The target is a NIL domain-containing protein.

Target sequence: MAISSQAENRPTKTRIKIRIPKQLHEEPVISHLISQHGVTVNIAAALLSSNGRDDGWFDLEIRGTSEQIQNALIYLNELDLEVWNQSSSEQDGW

Starting minibinder sequence: SNPQTITFLAASEKKIKAILKFIAKQLDLSKKEYKKLYKEALKQFEEEKGGGDEVQITLVLPQ

Predicted starting complex, target first:
């Protein structure tokens, strides 16, 4: 009986902001999140720096099981990009 | 169901192109997918532009 696996399959979501430095603009980071970890991603906002640095950032909503999301966040941290977790419910301004 | 969406602000066609190229790389979109989204983004921009303000553009990715 796979009771524990059913609890780990409960859908959940998190909201994060990531900054993608110029050297990673050719890396399909969001595509890898989806394909490698089985999460669904909505881009709630996207910006490119107008200062000529060409840094970009995303405001992402990531949905999946708790395990899928944790593995996705580990992947992002391994890429040495900036990540801000905004899973608290009271984020305005974005 | 949960269609994937993209939302951003732009005040010019040049900015739309730059942002969508960035998004297309991150999502590994094909050239055909990129062009479809760009065409829709320009349509929304032209319908809402006036006075130099940024336009909010919302696109739905095909599944």
């Amino acid at each position: 009986m796979a009771i524990s696996s059913q609890a780990e399959n409960r859908p959940t979501k998190t909201r994060i902001k990531i900054r993608i430095p110029k050297q990673l603009h050719e890396e399909p980071v969001i595509s890898h999140l989806i394909s490698q970890h089985g999460v669904t991603v909505n881009i709630a906002a996207a910006l490119l720096s107008s200062n000529g640095r060409d840094d970009g950032w995303f405001d992402l909503e990531i949905r999946g099981t708790s395990e899928q999301i944790q593995n996705a966040l580990i992947y992002l941290n391994e890429l040495d990009l900036e990540v801000w977790n905004q899973s608290s419910s009271e984020q305005d301004g974005w | 169901s949960n269609p994937q969406t993209i939302t951003f602000l732009a005040a010019s066609e040049k900015k739309i192109k730059a942002i969508l190229k960035f998004i297309a790389k991150q999502l590994d979109l094909s050239k055909k997918e990129y062009k479809k989204l760009y065409k829709e983004a320009l349509k929304q921009f032209e319908e809402e532009k006036g006075g130099g303000d940024e336009v909010q553009i919302t696109l739905v990715l095909p599944q």

All structures, and all judgments of whether an edit strengthened, weakened or preserved binding, were computed rather than measured.

## Step 1: Positions 2 and 23

With asparagine 2 changed to aspartate and isoleucine 23 to phenylalanine, the binder's hold was predicted to loosen sharply. In the starting design, the first template, Asn2 only grazed the target from a loop, while Ile23 in the first helix rested against target Ala46 and Phe58. The variant had no reliable bound structure. The larger ring may have crowded the interface, though neither edit was tested alone.

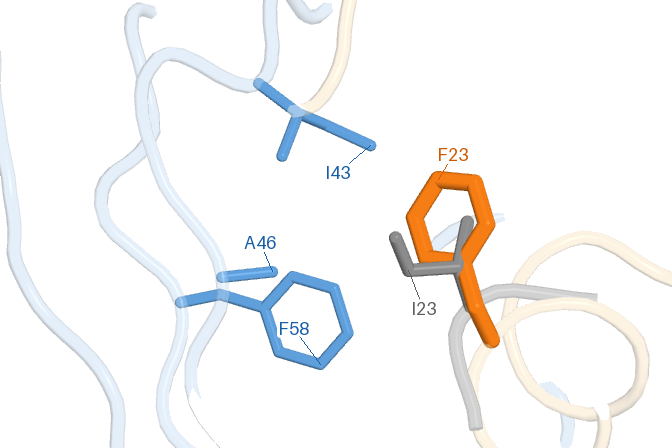
Isoleucine 23 to phenylalanine beside target Ile43, Ala46 and Phe58, with the old side chain gray, the new one orange and the target blue. The close-ups each come from a single predicted structure, whose polar contacts are dashed; the discussion ignores those that don't recur across predictions.

## Step 2: Position 5

Given threonine 5 to proline, predicted binding dropped steeply. Thr5, in the binder's first strand, had hydrogen-bonded through its backbone to target Asn42 and Ile43, and the variant could not be placed with confidence. Proline lacks a backbone NH to donate, a loss this template's strand may have been unable to absorb.

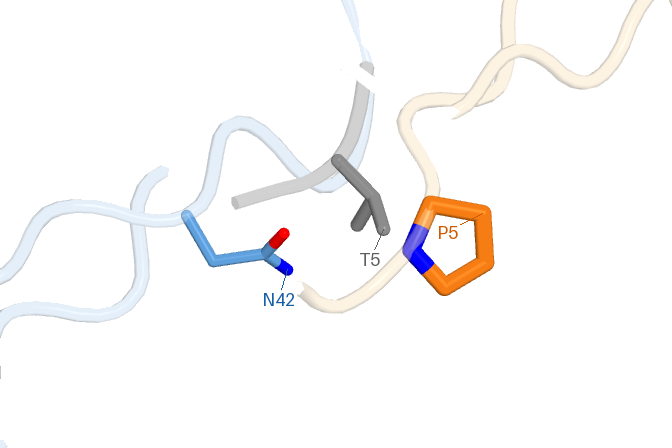
Threonine 5 to proline beside target Asn42.

## Step 3: Position 7

Threonine 7 to asparagine was expected to raise affinity, and the variant became the template. This strand residue kept its backbone pairing with target Ile43 and its contact with Ala44. Its backbone bond to target Ala46 was no longer seen, but the new amide side chain hydrogen-bonded to the Ile43 backbone, plausibly fastening the paired strands more securely.

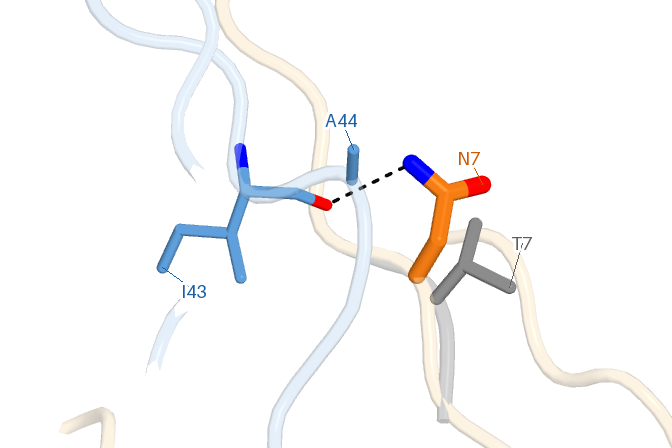
Threonine 7 to asparagine with target Ile43 and Ala44.

## Step 4: Positions 5 and 26

With threonine 5 changed to proline and glutamine 26 to alanine, the modelled hold loosened greatly. Pro5 lost threonine's hydrogen bonds to target Asn42 and Ile43, and binder Asn7 let go as well. In the helix, Ala26 kept its backbone bonds to target Ile30 and Ser31 but lacked glutamine's side-chain bonds to the backbone of Leu24, His25, Glu27 and Val29. Either loss could have contributed.

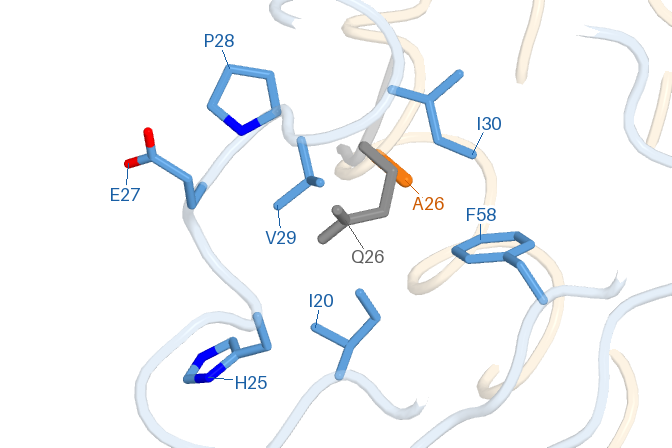
Glutamine 26 to alanine among target His25, Glu27, Val29, Ile30 and Phe58.

## Step 5: Positions 22 and 25

Computed binding stayed about level given phenylalanine 22 to leucine and lysine 25 to asparagine, so the template stood. Leu22 still met target His25, Leu48 and Phe58 but fell short of Ile20 and Gly56. Asn25 traded a salt bridge with target Glu26 for a hydrogen bond to the His25 backbone, and binder Ile23 reached target Ile43. Gains and losses along the helix may have cancelled.

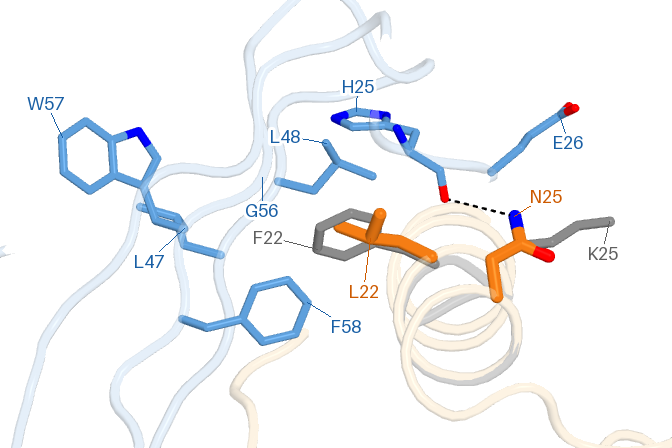
Phenylalanine 22 to leucine and lysine 25 to asparagine near target His25, Glu26, Leu48 and Phe58.

## Step 6: Positions 19 and 27

Isoleucine 19 to valine with leucine 27 to histidine was expected to lower affinity substantially. Both sat in the first helix, where Ile19 had brushed target Ala46 and Leu48 and Leu27 had leaned on Ile30. No dependable complex emerged. Polar histidine probably suited that greasy spot poorly, although shortening residue 19 could also have mattered.

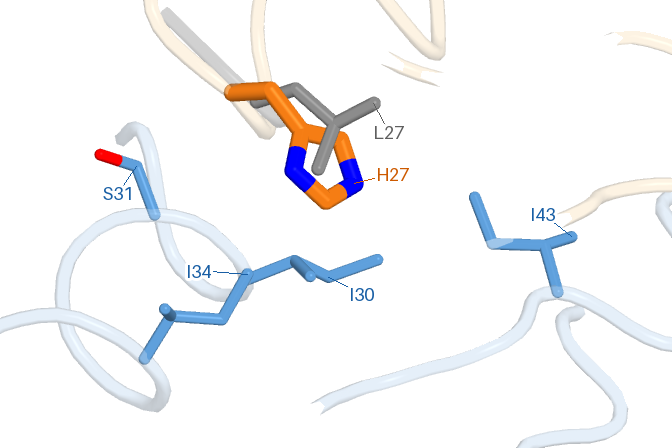
Leucine 27 to histidine, overlaid on the earlier design's pose, near target Ile30, Ser31, Ile34 and Ile43.

## Step 7: Positions 4 and 15

With glutamine 4 changed to phenylalanine and lysine 15 to arginine, the predicted hold was much the same, and neither edit was kept. Gln4 had only skimmed the target, whereas Phe4 lay against its Val41 and Ile43. In the helix, Arg15 reproduced lysine's hydrogen bond to the backbone of target Leu48. The contacts did not explain why the added hydrophobic packing brought no gain.

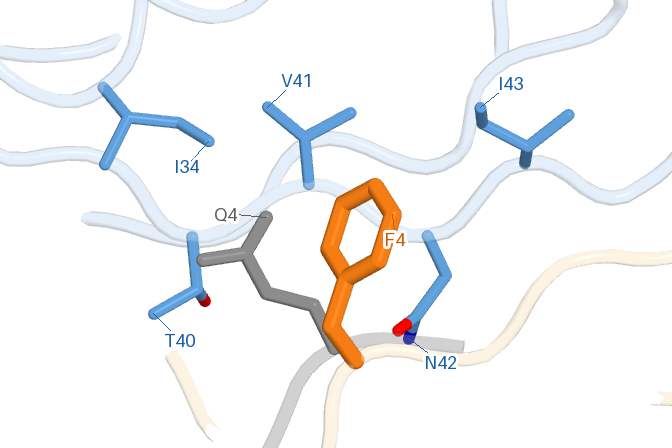
Glutamine 4 to phenylalanine beside target Ile34, Val41, Asn42 and Ile43.

## Step 8: Positions 4 and 19

Given glutamine 4 to isoleucine and isoleucine 19 to leucine, predicted binding rose, and both edits entered the template. Ile4 touched the target as lightly as glutamine had. Leu19 turned a glancing contact into close packing against target Ala46, Leu47 and Leu48, while binder Lys15 lost its bond to Leu48. Leucine branches farther from the backbone than isoleucine and may have fitted this nonpolar patch better, but its contribution was not isolated.

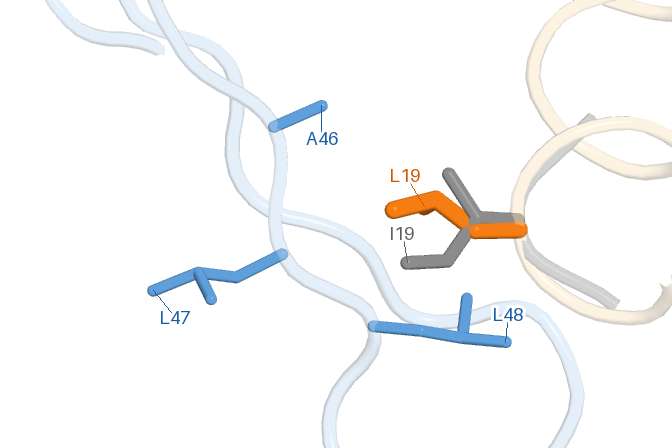
Isoleucine 19 to leucine with target Ala46, Leu47 and Leu48.

## Step 9: Position 7

Asparagine 7 to leucine was expected to leave affinity roughly intact, and the template kept asparagine. Leu7 still paired with the backbone of target Ile43 and touched Ala44. Gone were the side-chain bond to Ile43, the backbone bond to Ala46 seen in this template, and a bond from binder Thr5 to target Asn42. The strand apparently had enough other support.

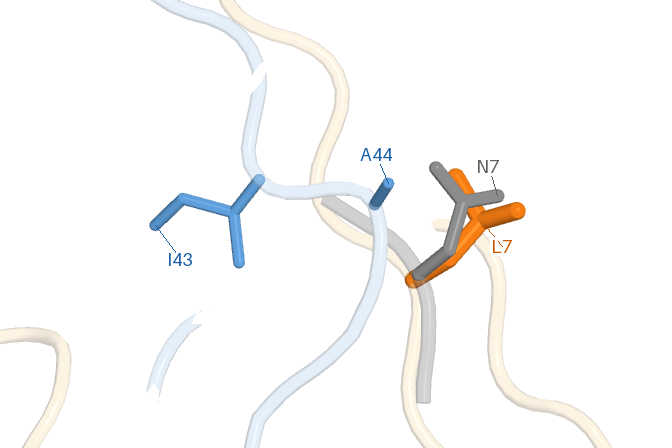
Asparagine 7 to leucine beside target Ile43 and Ala44.

## Step 10: Positions 2 and 63

With asparagine 2 changed to phenylalanine and glutamine 63 to arginine, the modelled grip held about steady, leaving the template unchanged. Phe2 replaced a hydrogen bond to target Thr40 with packing against the same residue, perhaps an even trade. The binder's last residue made no lasting target contact in either form.

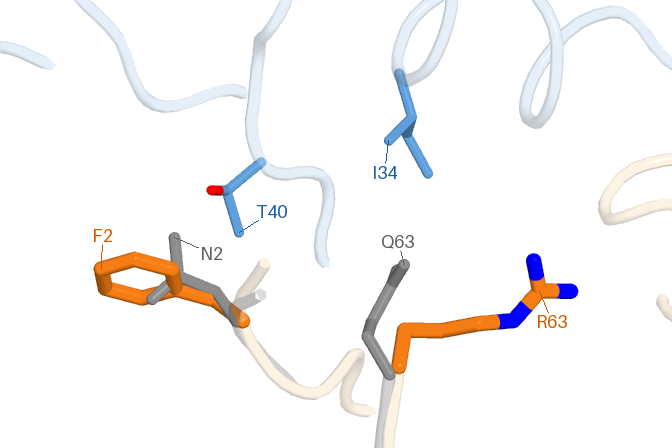
Asparagine 2 to phenylalanine and glutamine 63 to arginine, with target Ile34 and Thr40.

## Step 11: Positions 9 and 47

Computed binding remained about level given leucine 9 to alanine and glutamate 47 to lysine, and neither was adopted. These binder positions, in the first strand and second helix, had no steady partner on the target before or after, which probably explained why even a charge reversal mattered so little.

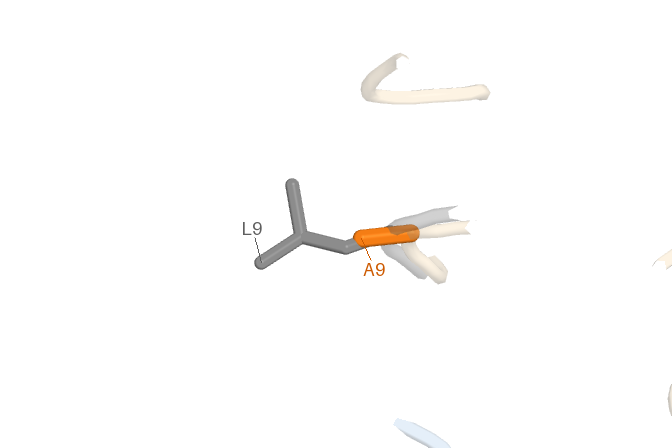
Leucine 9 to alanine, with no target residue close enough to show.

## Step 12: Positions 5 and 26

Threonine 5 to proline with glutamine 26 to alanine was expected to raise affinity this time, and both joined the template. Pro5 rested against target Asn42 instead of hydrogen-bonding to it, and kept the backbone pairing with Ile43. Ala26 gave up glutamine's side-chain bonds but stayed against target Ile30 and Phe58, its backbone bonding to Val29, Ile30 and Ser31. Binder Leu27 also reached target Ile43.

The same pair had fared badly in step 4, and the only intervening changes were Ile4 and Leu19. One or both may have steadied the binder enough for the strand to stay paired despite proline.

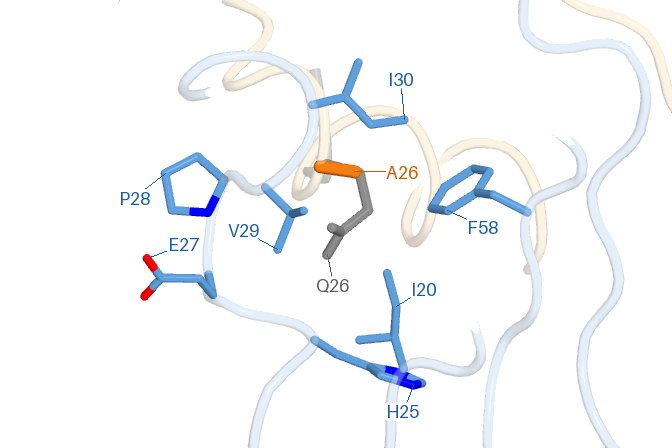
Glutamine 26 to alanine near target Ile20, Glu27, Val29, Ile30 and Phe58.

## Step 13: Position 7

With asparagine 7 changed to valine, the hold was predicted to loosen severely. Asn7 had hydrogen-bonded to target Ile43 and Ala46, and the variant found no convincing placement. Valine's side chain cannot form hydrogen bonds, but neither can that of leucine, tolerated in step 9. With Pro5 now present, the strand may have depended more on asparagine.

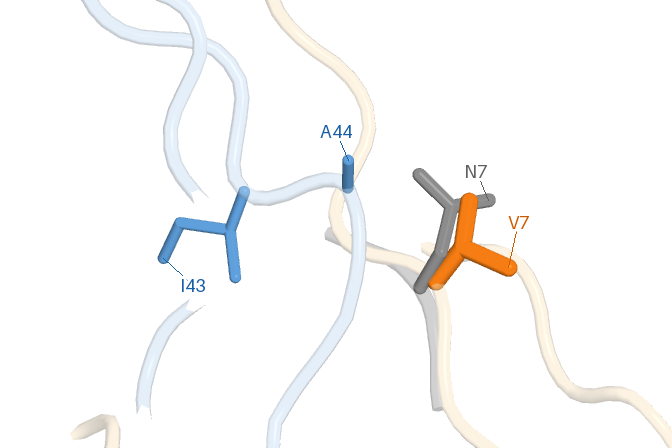
Asparagine 7 to valine, overlaid on the earlier design's pose, beside target Ile43 and Ala44.

## Step 14: Positions 2 and 4

Given asparagine 2 to leucine and isoleucine 4 to lysine, modelled binding fell a long way. Residue 2 lost touch with target Thr40. Ile4 had by now settled against target Ile34 and Ile43, whereas Lys4 lay by Asn42, near the target's positively charged Arg63. Binder Pro5 and Asn7 both lost their backbone pairing with target Ile43. Charge repulsion and lost hydrophobic contact may have displaced the strand, though the two edits could not be separated.

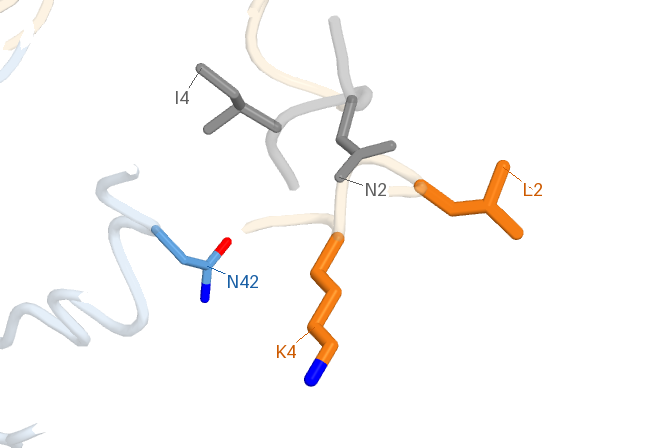
Isoleucine 4 to lysine and asparagine 2 to leucine near target Asn42, with the old binder overlaid on the new pose.

## Step 15: Position 25

Lysine 25 to tyrosine was expected to leave affinity essentially intact, and lysine stayed. Tyr25 gave up the salt bridge to target Glu26 and lay against both His25 and Glu26. As in step 5, the charge pair looked replaceable, possibly because salt bridges exposed to water often contribute little.

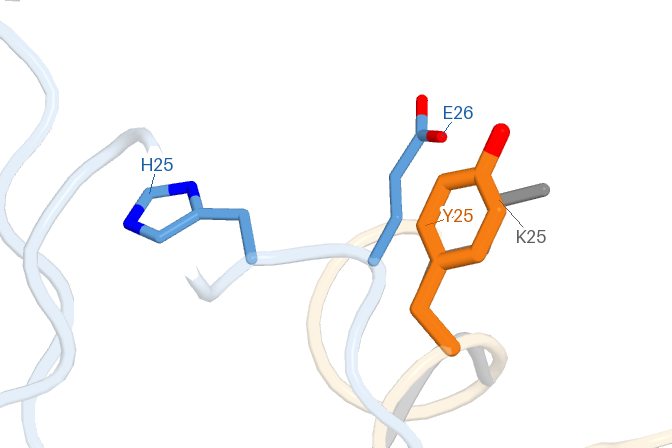
Lysine 25 to tyrosine with target His25 and Glu26.

## Step 16: Positions 22 and 23

With phenylalanine 22 changed to tyrosine and isoleucine 23 to glutamate, the predicted hold became far weaker. The binder sat differently on the target. Tyr22 retained target Ile20, Leu48 and Phe58 but lost His25 and Gly56. Glu23 left isoleucine's site on target Ala46 and Phe58 to hydrogen-bond with Ile30 and Ser31. The cost of burying a charge may have driven the shift, though tyrosine's hydroxyl could have played a part.

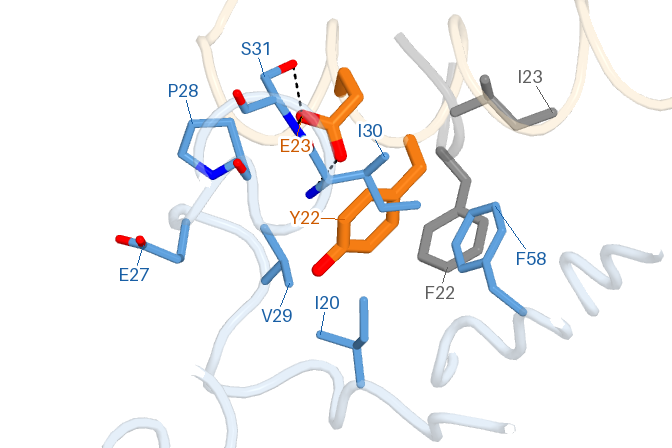
Phenylalanine 22 to tyrosine and isoleucine 23 to glutamate among target Ile20, Pro28, Ile30, Ser31 and Phe58.

## Step 17: Position 18

Predicted binding stayed roughly level given alanine 18 to glutamate, which was not carried forward. Both side chains merely grazed target Leu48. This helix position seemed to lie at the rim of the interface, where a charge could remain in water.

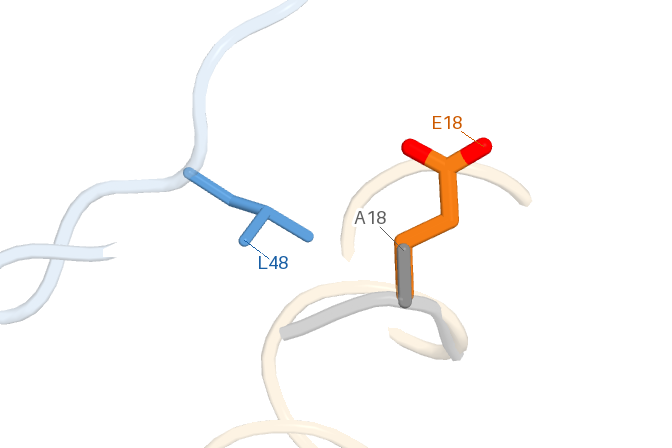
Alanine 18 to glutamate beside target Leu48.

## Step 18: Position 28

Aspartate 28 to proline was expected to lower affinity drastically. Binder Asp28, in the loop after the first helix, had made only faint contact with the target's Pro28 and Ser31, yet the variant yielded no trustworthy complex. Those contacts did not explain the loss. Proline's rigid ring may have distorted the turn out of the helix.

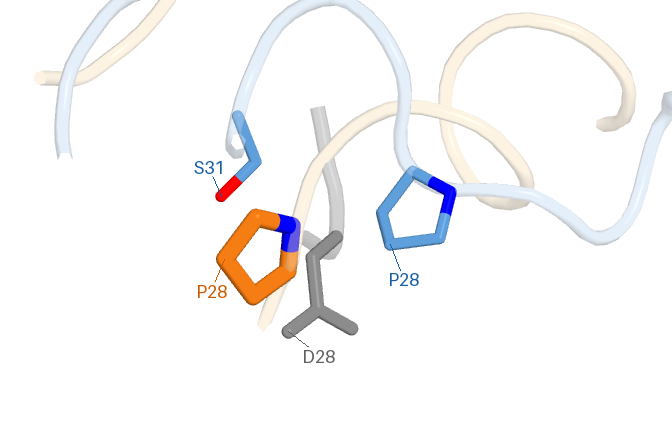
Aspartate 28 to proline, overlaid on the earlier design's pose, near target Pro28 and Ser31.

## Step 19: Positions 7 and 25

With asparagine 7 changed to leucine and lysine 25 to valine, the computed hold loosened greatly. Val25 still touched target Glu26, without the salt bridge. Leu7 lost asparagine's hydrogen bonds and only skimmed target Ala44 and Ala45, while binder Pro5 came away from target Asn42 and Ile43, and binder Ile4 from target Ile34. Since position 25 had tolerated other residues, losing Asn7 was the likelier cause, echoing step 13.

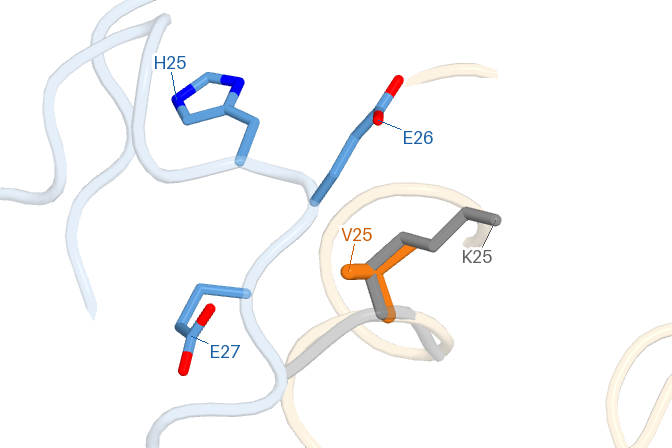
Lysine 25 to valine with target His25, Glu26 and Glu27.

## What this target wants

The best design was the template from step 12, predicted to bind far better than the start. It carried glutamine 4 to isoleucine, threonine 5 to proline, threonine 7 to asparagine, isoleucine 19 to leucine and glutamine 26 to alanine.

Final sequence: SNPIPINFLAASEKKIKALLKFIAKALDLSKKEYKKLYKEALKQFEEEKGGGDEVQITLVLPQ

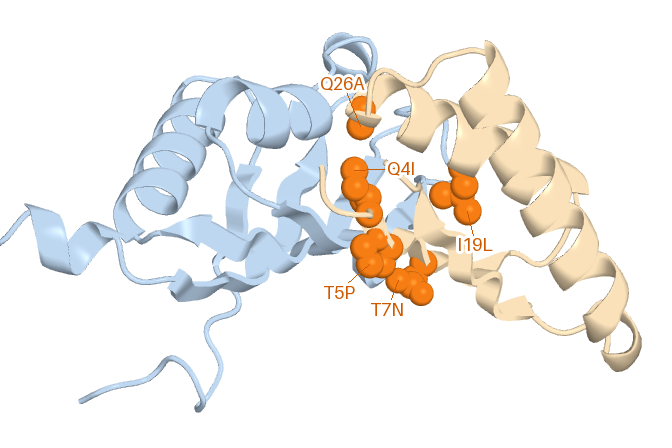
The final complex, with the target pale blue, the binder pale orange and side chains that differ from the start as orange spheres.

The predictions favored a binder strand, residues 4 to 7, paired with the target's backbone around Ile43. Hydrophobic Ile4 and Ile6 covered that residue, with Ile4 also reaching target Ile34, and Asn7 added a side-chain hydrogen bond to the target backbone.

They also favored a nonpolar face on the binder's first helix: Leu19 against target residues 46 to 48, Phe22 and Ile23 around target Phe58, and Ala26 and Leu27 against target Ile30, with the backbone of residue 26 bonding to the start of the target helix. Pro5 and Ala26 helped as a pair only once Ile4 and Leu19 were present. Binder positions 18 and 25 were more permissive.

The clearest things to avoid were proline at binder position 28 and replacing Asn7 with a nonpolar residue once Pro5 was in place. On the less direct evidence of paired edits, the predictions also disfavored a positive charge at 4, a bulky ring or negative charge at 23, and a polar side chain at 27.